Client: The target is an NlpC/P60 domain-containing protein from Devosia sp.

Target sequence: MSALTNAIIAATRGWIGTPYRHQGCLKGSGCDCLGLIRGVWQEIYGEPATEIPPYAQFEKDVAGAARLLNAAQKYLHEGEAPPRPGQVILFQLCRQMPPRHCAILVSNFKFIHAQERLGVVEVNLDKKWMRRIHSIYSFEEKV

Starting minibinder: NNYEYEENYSEEQKKVIDRIEEEIDKQEDLKEFYKTFSEEEKELIKQVAKERGADFFAEFFEIVQ

In silico complex, binder last:
Amino acid sequence: MSALTNAIIAATRGWIGTPYRHQGCLKGSGCDCLGLIRGVWQEIYGEPATEIPPYAQFEKDVAGAARLLNAAQKYLHEGEAPPRPGQVILFQLCRQMPPRHCAILVSNFKFIHAQERLGVVEVNLDKKWMRRIHSIYSFEEKV
Amino acid sequence: NNYEYEENYSEEQKKVIDRIEEEIDKQEDLKEFYKTFSEEEKELIKQVAKERGADFFAEFFEIVQ
């Protein structure tokens, strides 16, 4: 694994136990699923991601899903299946729905995400979660 | 250190959860899928979606209303 991949995994594991907070992005204090990705991004690159507009937890339209997808496309590089450690995974409810949830893969079999009731936790990437993968993104190597 | 996703759902709630997870990707129309559940099952779906705030079931319930 590359030095970048190791740094991403280590940073992400440091967030375990952070409670859930909608639109939060503060390690130990609170974050949501996107906030976890933004926090790790900031730790890796030393600078904040561009501010993301407020979003509802259960947006019913394409705009909410577009914000998550647009942020991934703006700050990360789209990869191909299968996902690899250090990559961001976007999850969808089902095949015909846009992605509304995200996580960081920390091993071939486990990811970390912010879950509403549990906060930031490590979870097995089992068959049910694998079926929900919409798209995969990598942190960019910077010189 | 695995977290168990399994929350304190009743056996009846688990049956509805399992059916949704197993069948949802086969559906062309989620509202028509929802109509195939009994009124008792629809109430169980509402309970799961409401009490947990779970991303998956809250999103499903919201879409099919």
């Amino acid at each position: 694994m590359s030095a970048l991949t190791n740094a991403i995994i280590a940073a992400t594991r440091g967030w375990i136990g952070t409670p859930y907070r909608h639109q939060g992005c503060l390690k130990g204090s609170g974050c949501d699923c996107l906030g976890l990705i933004r926090g790790v991004w900031q730790e890796i690159y030393g600078e904040p991601a561009t501010e993301i507009p407020p979003y509802a937890q259960f947006e019913k339209d394409v705009a909410g899903a577009a914000r998550l997808l647009n942020a991934a496309q703006k700050y990360l590089h789209e990869g191909e299946a299968p996902p690899r450690p250090g990559q961001v995974i976007l999850f969808q409810l089902c095949r015909q729905m846009p992605p509304r949830h995200c996580a960081i893969l920390v091993s071939n079999f486990k990811f970390i995400h912010a879950q509403e009731r549990l906060g930031v936790v490590e979870v097995n990437l089992d068959k049910k979660w694998m079926r929900r993968i919409h798209s995969i993104y990598s942190f960019e190597e910077k010189v | 250190n695995n977290y168990e996703y399994e929350e304190n759902y009743s056996e009846e709630q688990k049956k509805v959860i399992d059916r949704i997870e197993e069948e949802i990707d086969k559906q062309e129309d989620l509202k028509e899928f929802y109509k195939t559940f009994s009124e008792e099952e629809k109430e169980l779906i509402k309970q799961v979606a409401k009490e947990r705030g779970a991303d998956f079931f809250a999103e499903f319930f919201e879409i099919v209303q």

Consultant: Every structure and binding effect here is computed rather than measured.

Client: What does the first round, I24L/E28F/A54S, do?

Consultant: Predicted affinity is about unchanged, so the starting design remains the current lead. In binder helix 1, leucine covers target L93 and C94 as isoleucine does, while the new loop residues F28 and S54 only graze the target.

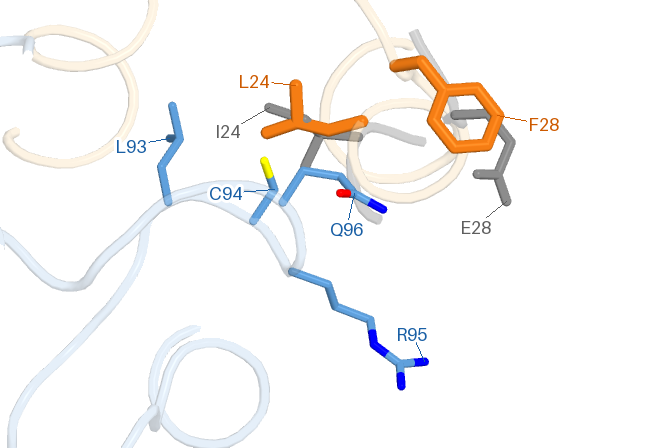
I24L/E28F near target L93, C94 and Q96, with old side chains gray, new ones orange and target residues blue. Here and below, any dashes link polar atoms that lie close in one sampled model; the text counts only contacts that most of the models share.

Client: And I24V?

Consultant: It ranks about level and is not kept. The smaller valine holds target L93 but loses C94. In the shifted pose, helix 1 trades a hydrogen bond to target R95 for others to R131 and R132, which may compensate.

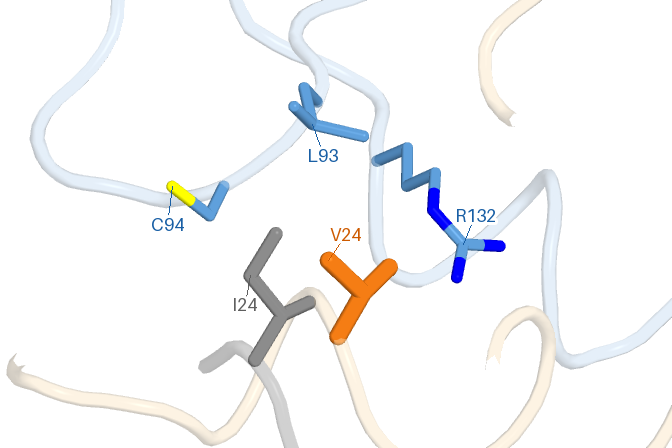
I24V beside target L93, C94 and R132.

Client: What about N2E/I24S/L30Y?

Consultant: Computed binding goes down, and no reliable pose emerges. Binder I24 and L30 normally cover target L93, C94 and M97. More polar side chains may suit that greasy patch poorly, though no replacement is isolated.

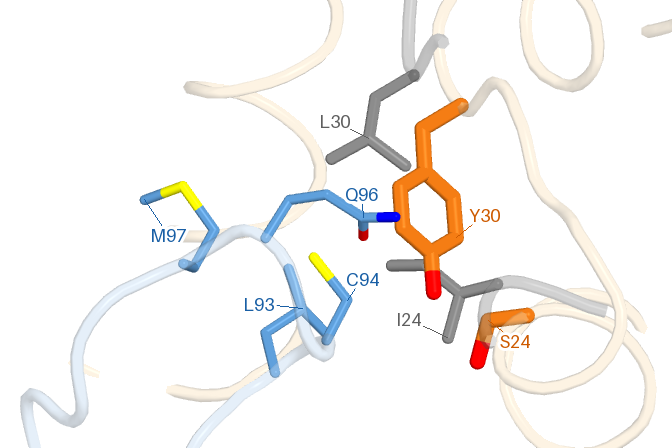
I24S/L30Y with target L93, C94 and M97.

Client: How does N2Y fare?

Consultant: The ranking hardly moves, so the current lead stays. Binder N2, in the opening loop, has no lasting contact, and tyrosine merely brushes target L118, V121 and E122.

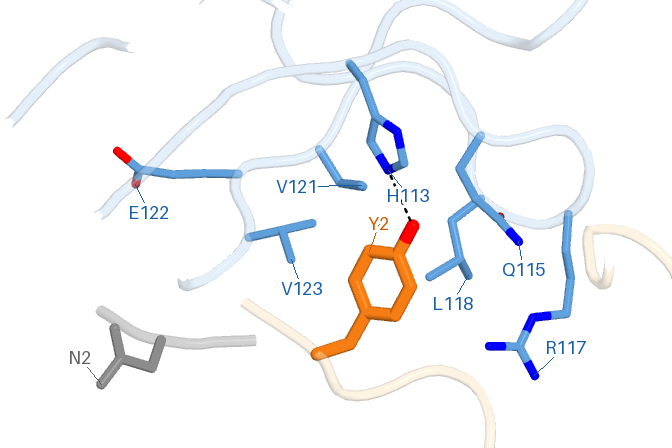
N2Y near target L118, V121 and E122, with the old binder overlaid on the new pose.

Client: What happens with E21D?

Consultant: Predicted affinity increases, making this the current lead. Glutamate in helix 1 forms salt bridges with target K128 and R132; aspartate pairs with R131 and R132 as the pose shifts. The charge is the same, so the shorter reach may seat the helix better against this basic patch.

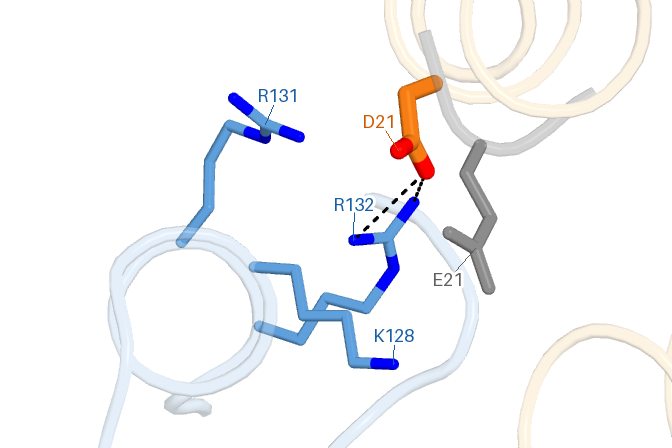
E21D with target K128, R131 and R132.

Client: And Q47E on top of that?

Consultant: Computed binding holds steady, and the replacement is dropped. Neither side chain at this helix 3 position keeps contact with the target.

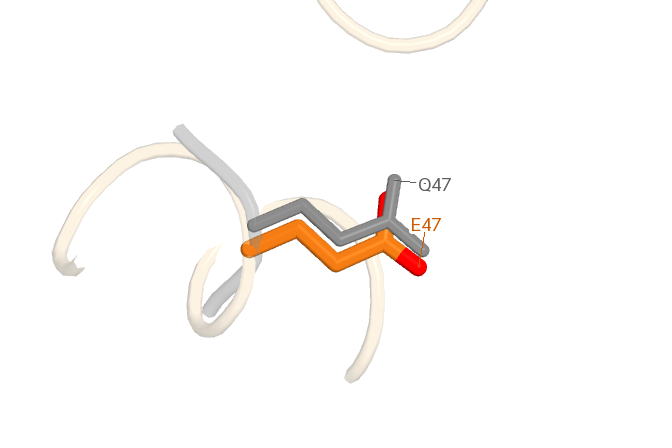
Q47E, with no target residue near enough to draw.

Client: What of E4D/L30K/D55L/E59I?

Consultant: That is predicted to bind worse, with no dependable pose. In the current lead, E59 in helix 4 pairs with target R100 and hydrogen-bonds to H101, which isoleucine cannot do. Binder D55 also gives up its hydrogen-bonding group, E4 is shortened and L30 becomes charged, so the cause is uncertain.

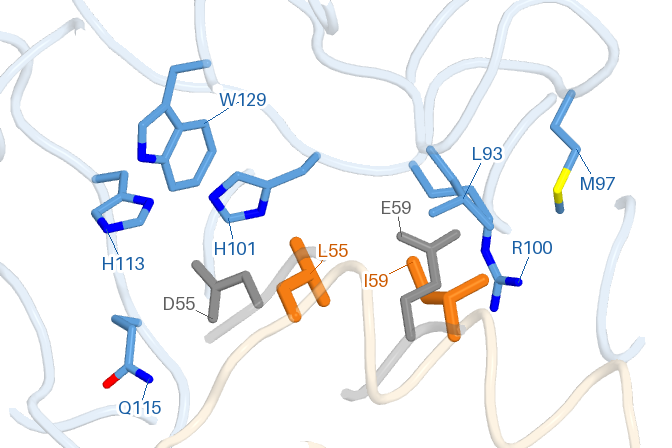
D55L/E59I among target R100, H101, Q115 and W129.

Client: How about N2H/D25Y/K50Q/G53H?

Consultant: The modelled interface deteriorates. Binder D25 rests against target C94 and R95, whereas the bulky tyrosine lies against R131. Both histidines gain contacts, but the pose shifts, binder position 50 loses target R117, and binder F60 leaves target L93. Those losses may outweigh the gains.

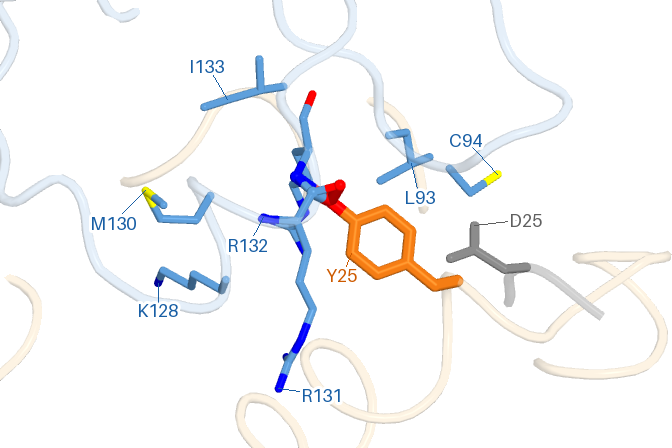
D25Y near target L93, C94 and R131.

Client: What does Y5F/R52N/E59I give?

Consultant: It ranks lower and cannot be placed with confidence. Binder R52 in helix 3 ordinarily lies along target R117 and L118, which asparagine may be too short to match. E59I appears in a second losing round, suggesting, without proving, that its salt bridge matters.

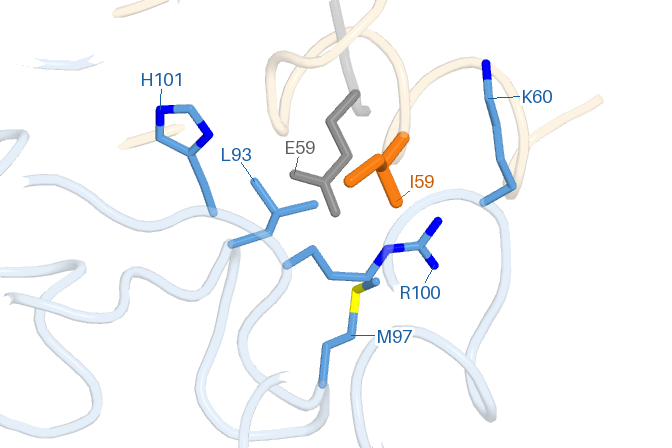
E59I with target L93, R100 and H101.

Client: And Y3I/E7Q/R52Y/F60R?

Consultant: Predicted affinity decreases sharply, leaving no trustworthy pose. F60R puts a positive charge where an aromatic ring meets target L93, and E7Q removes the acid paired with target K128. Either could hurt on such a basic surface, as could the other two replacements.

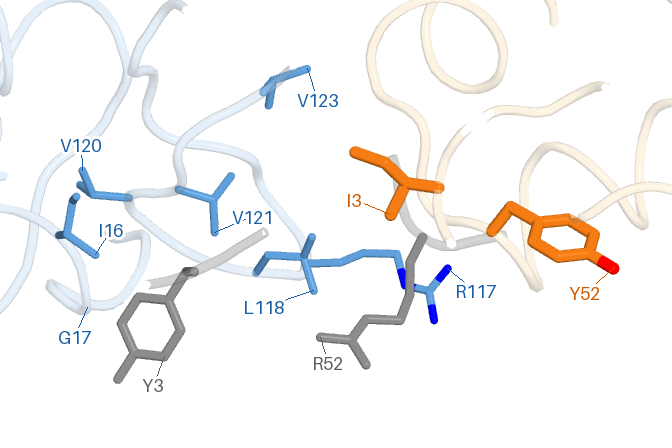
Y3I/R52Y near target R117, L118 and V121, with the variant overlaid on the earlier pose.

Client: What about E7A/D25E/Q27N?

Consultant: Computed binding goes far down, and the placement is unresolved. Binder E7 again loses the charge that pairs with target K128. Binder D25 and Q27 make hydrogen bonds to target R95 and Q96, and changing their lengths may upset that fit.

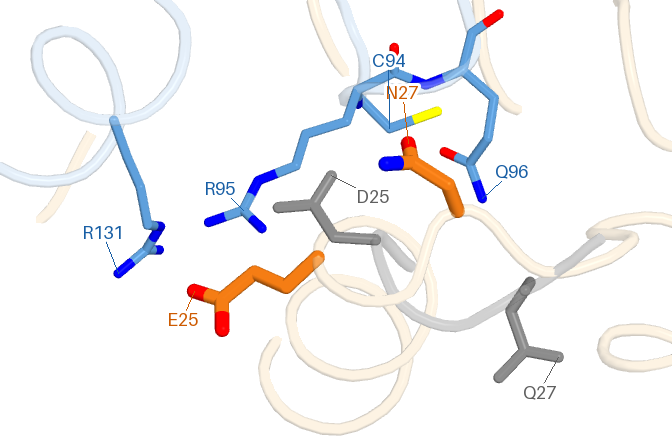
D25E/Q27N near target R95 and Q96, with the variant overlaid on the earlier pose.

Client: How does K50Y do?

Consultant: It is predicted to bind about equally well and is not adopted. Binder K50 hydrogen-bonds through its backbone to target R117, while tyrosine only skims that residue, so the bond seems dispensable.

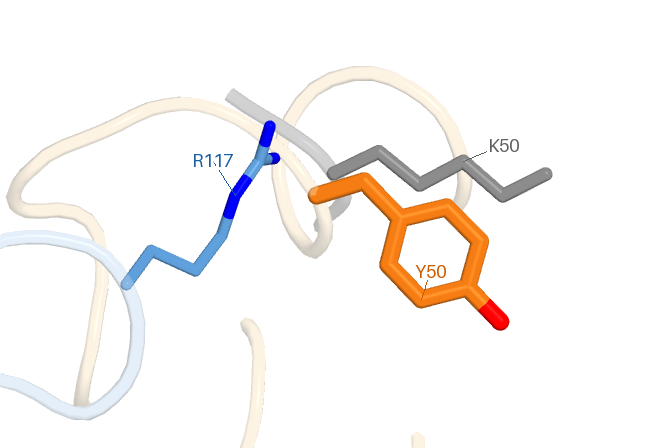
K50Y beside target R117.

Client: And D21E/K26E/F60W?

Consultant: The design ranks lower, without a convincing pose. It undoes the favorable aspartate facing target R131 and R132, which may be explanation enough. Tryptophan could also crowd target L93, while binder K26 has no stable contact to lose.

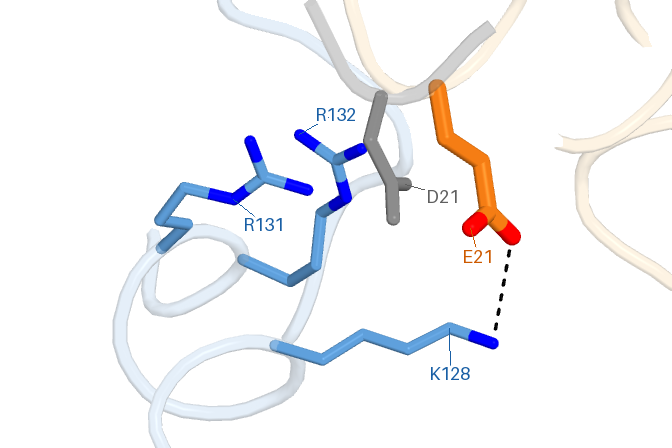
D21E with target K128, R131 and R132.

Client: What comes of D25G/L30I/F56L?

Consultant: Predicted affinity decreases. Binder F56 in helix 4 nestles among target F91, L93, W129 and R132; leucine loses both aromatic partners. Glycine also gives up the hydrogen bond to the backbone of target R95. Both losses plausibly count, although binder I30 now rests on target Q96 and M97.

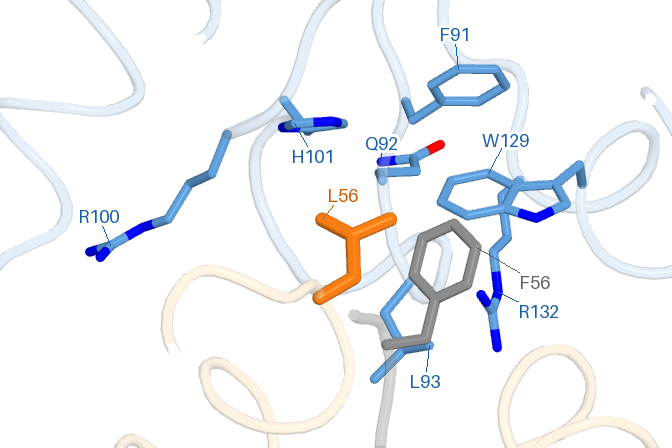
F56L among target F91, L93, W129 and R132.

Client: What about N1S/K15A/D55V?

Consultant: The modelled interface improves greatly, and this becomes the current lead. Binder D55 hydrogen-bonds to target Q115 and touches W129; valine sits against H101 and W129, while the backbone of binder A54 picks up target Q115. A small nonpolar group probably suits those rings better than a charge. Binder positions 1 and 15 make little or no contact, so D55V is the likeliest cause, though it is not isolated.

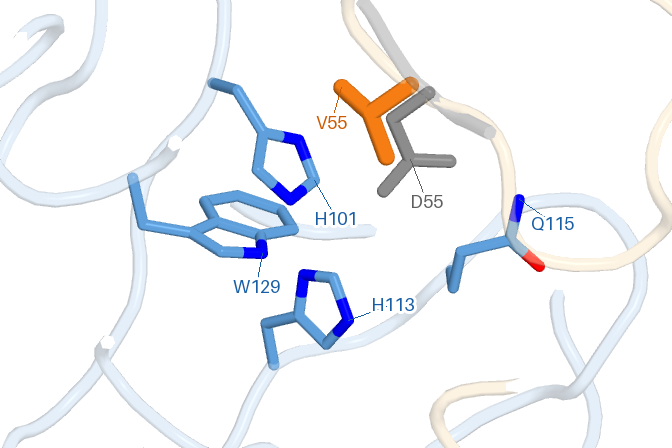
D55V with target H101, Q115 and W129.

Client: And E51D/G53P/F57Y?

Consultant: Computed binding goes down. Binder position 51 loses its backbone hydrogen bond to target R117, and tyrosine stays peripheral. Proline gains a backbone bond to target Q115 as binder R52 loses one. It may strain the loop, but with new salt bridges to target K128 too, the contacts give no clear explanation.

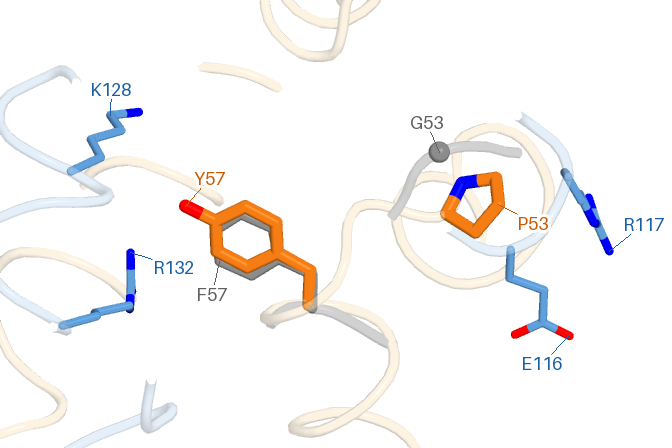
G53P/F57Y near target R117, K128 and R132, with the old binder overlaid on the new pose.

Client: How does D29S/V48I/A58V/E62S turn out?

Consultant: It is predicted to bind better and becomes the current lead. Binder positions 29 and 48 make no stable contact, and V58 and S62 only graze target K60. The effect may be indirect: the pose shifts, binder D18 pairs with target K128, and the backbone of binder G53 bonds to target Q115. No single replacement can take the credit.

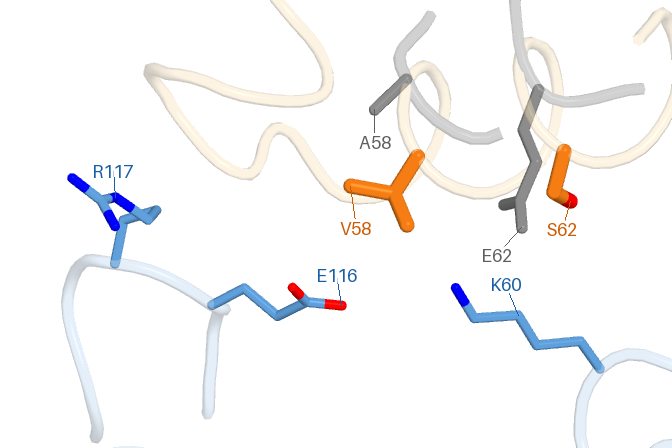
A58V/E62S near target K60, E116 and R117.

Client: Which design is best overall?

Consultant: The one carrying N1S/K15A/E21D/D29S/V48I/D55V/A58V/E62S. It ranks far higher than the start, and its interface is confidently predicted.

Final sequence: SNYEYEENYSEEQKAVIDRIDEEIDKQESLKEFYKTFSEEEKELIKQIAKERGAVFFVEFFSIVQ

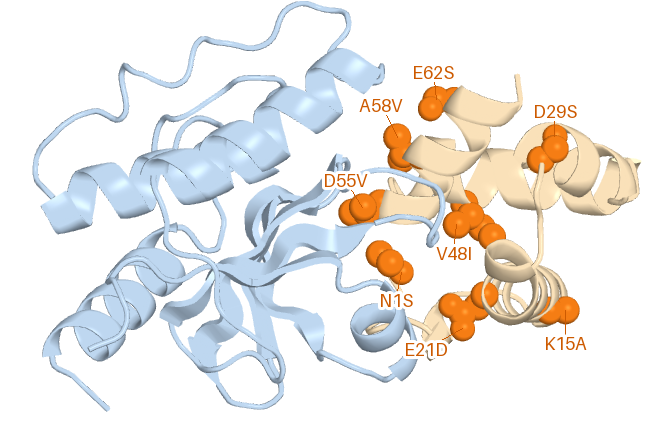
The final complex, with the target pale blue, the binder pale orange and side chains that differ from the start as orange spheres.

Client: So what does this target want from a binder?

Consultant: The predictions favor a nonpolar center bordered by acids. On binder helix 4, that means a compact V55 against target H101 and W129, an aromatic F56 reaching target F91 and W129, and F60 on target L93. Binder I24, L30 and I63 cover the target loop bearing L93, C94 and M97, with leucine or valine also tolerated at binder position 24.

Around that center, they favor binder D18 and the short D21 facing target K128, R131 and R132, binder D25 at the backbone of target R95, and binder E59 at target R100. Target Q96 and Q115 are met by the binder's backbone.

The predictions lean against making the nonpolar contacts polar or charged, shrinking binder F56, lengthening D21, replacing D25, or removing the acids E7 and E59. Most of those warnings come from combined replacements, so they remain inferences about any one position.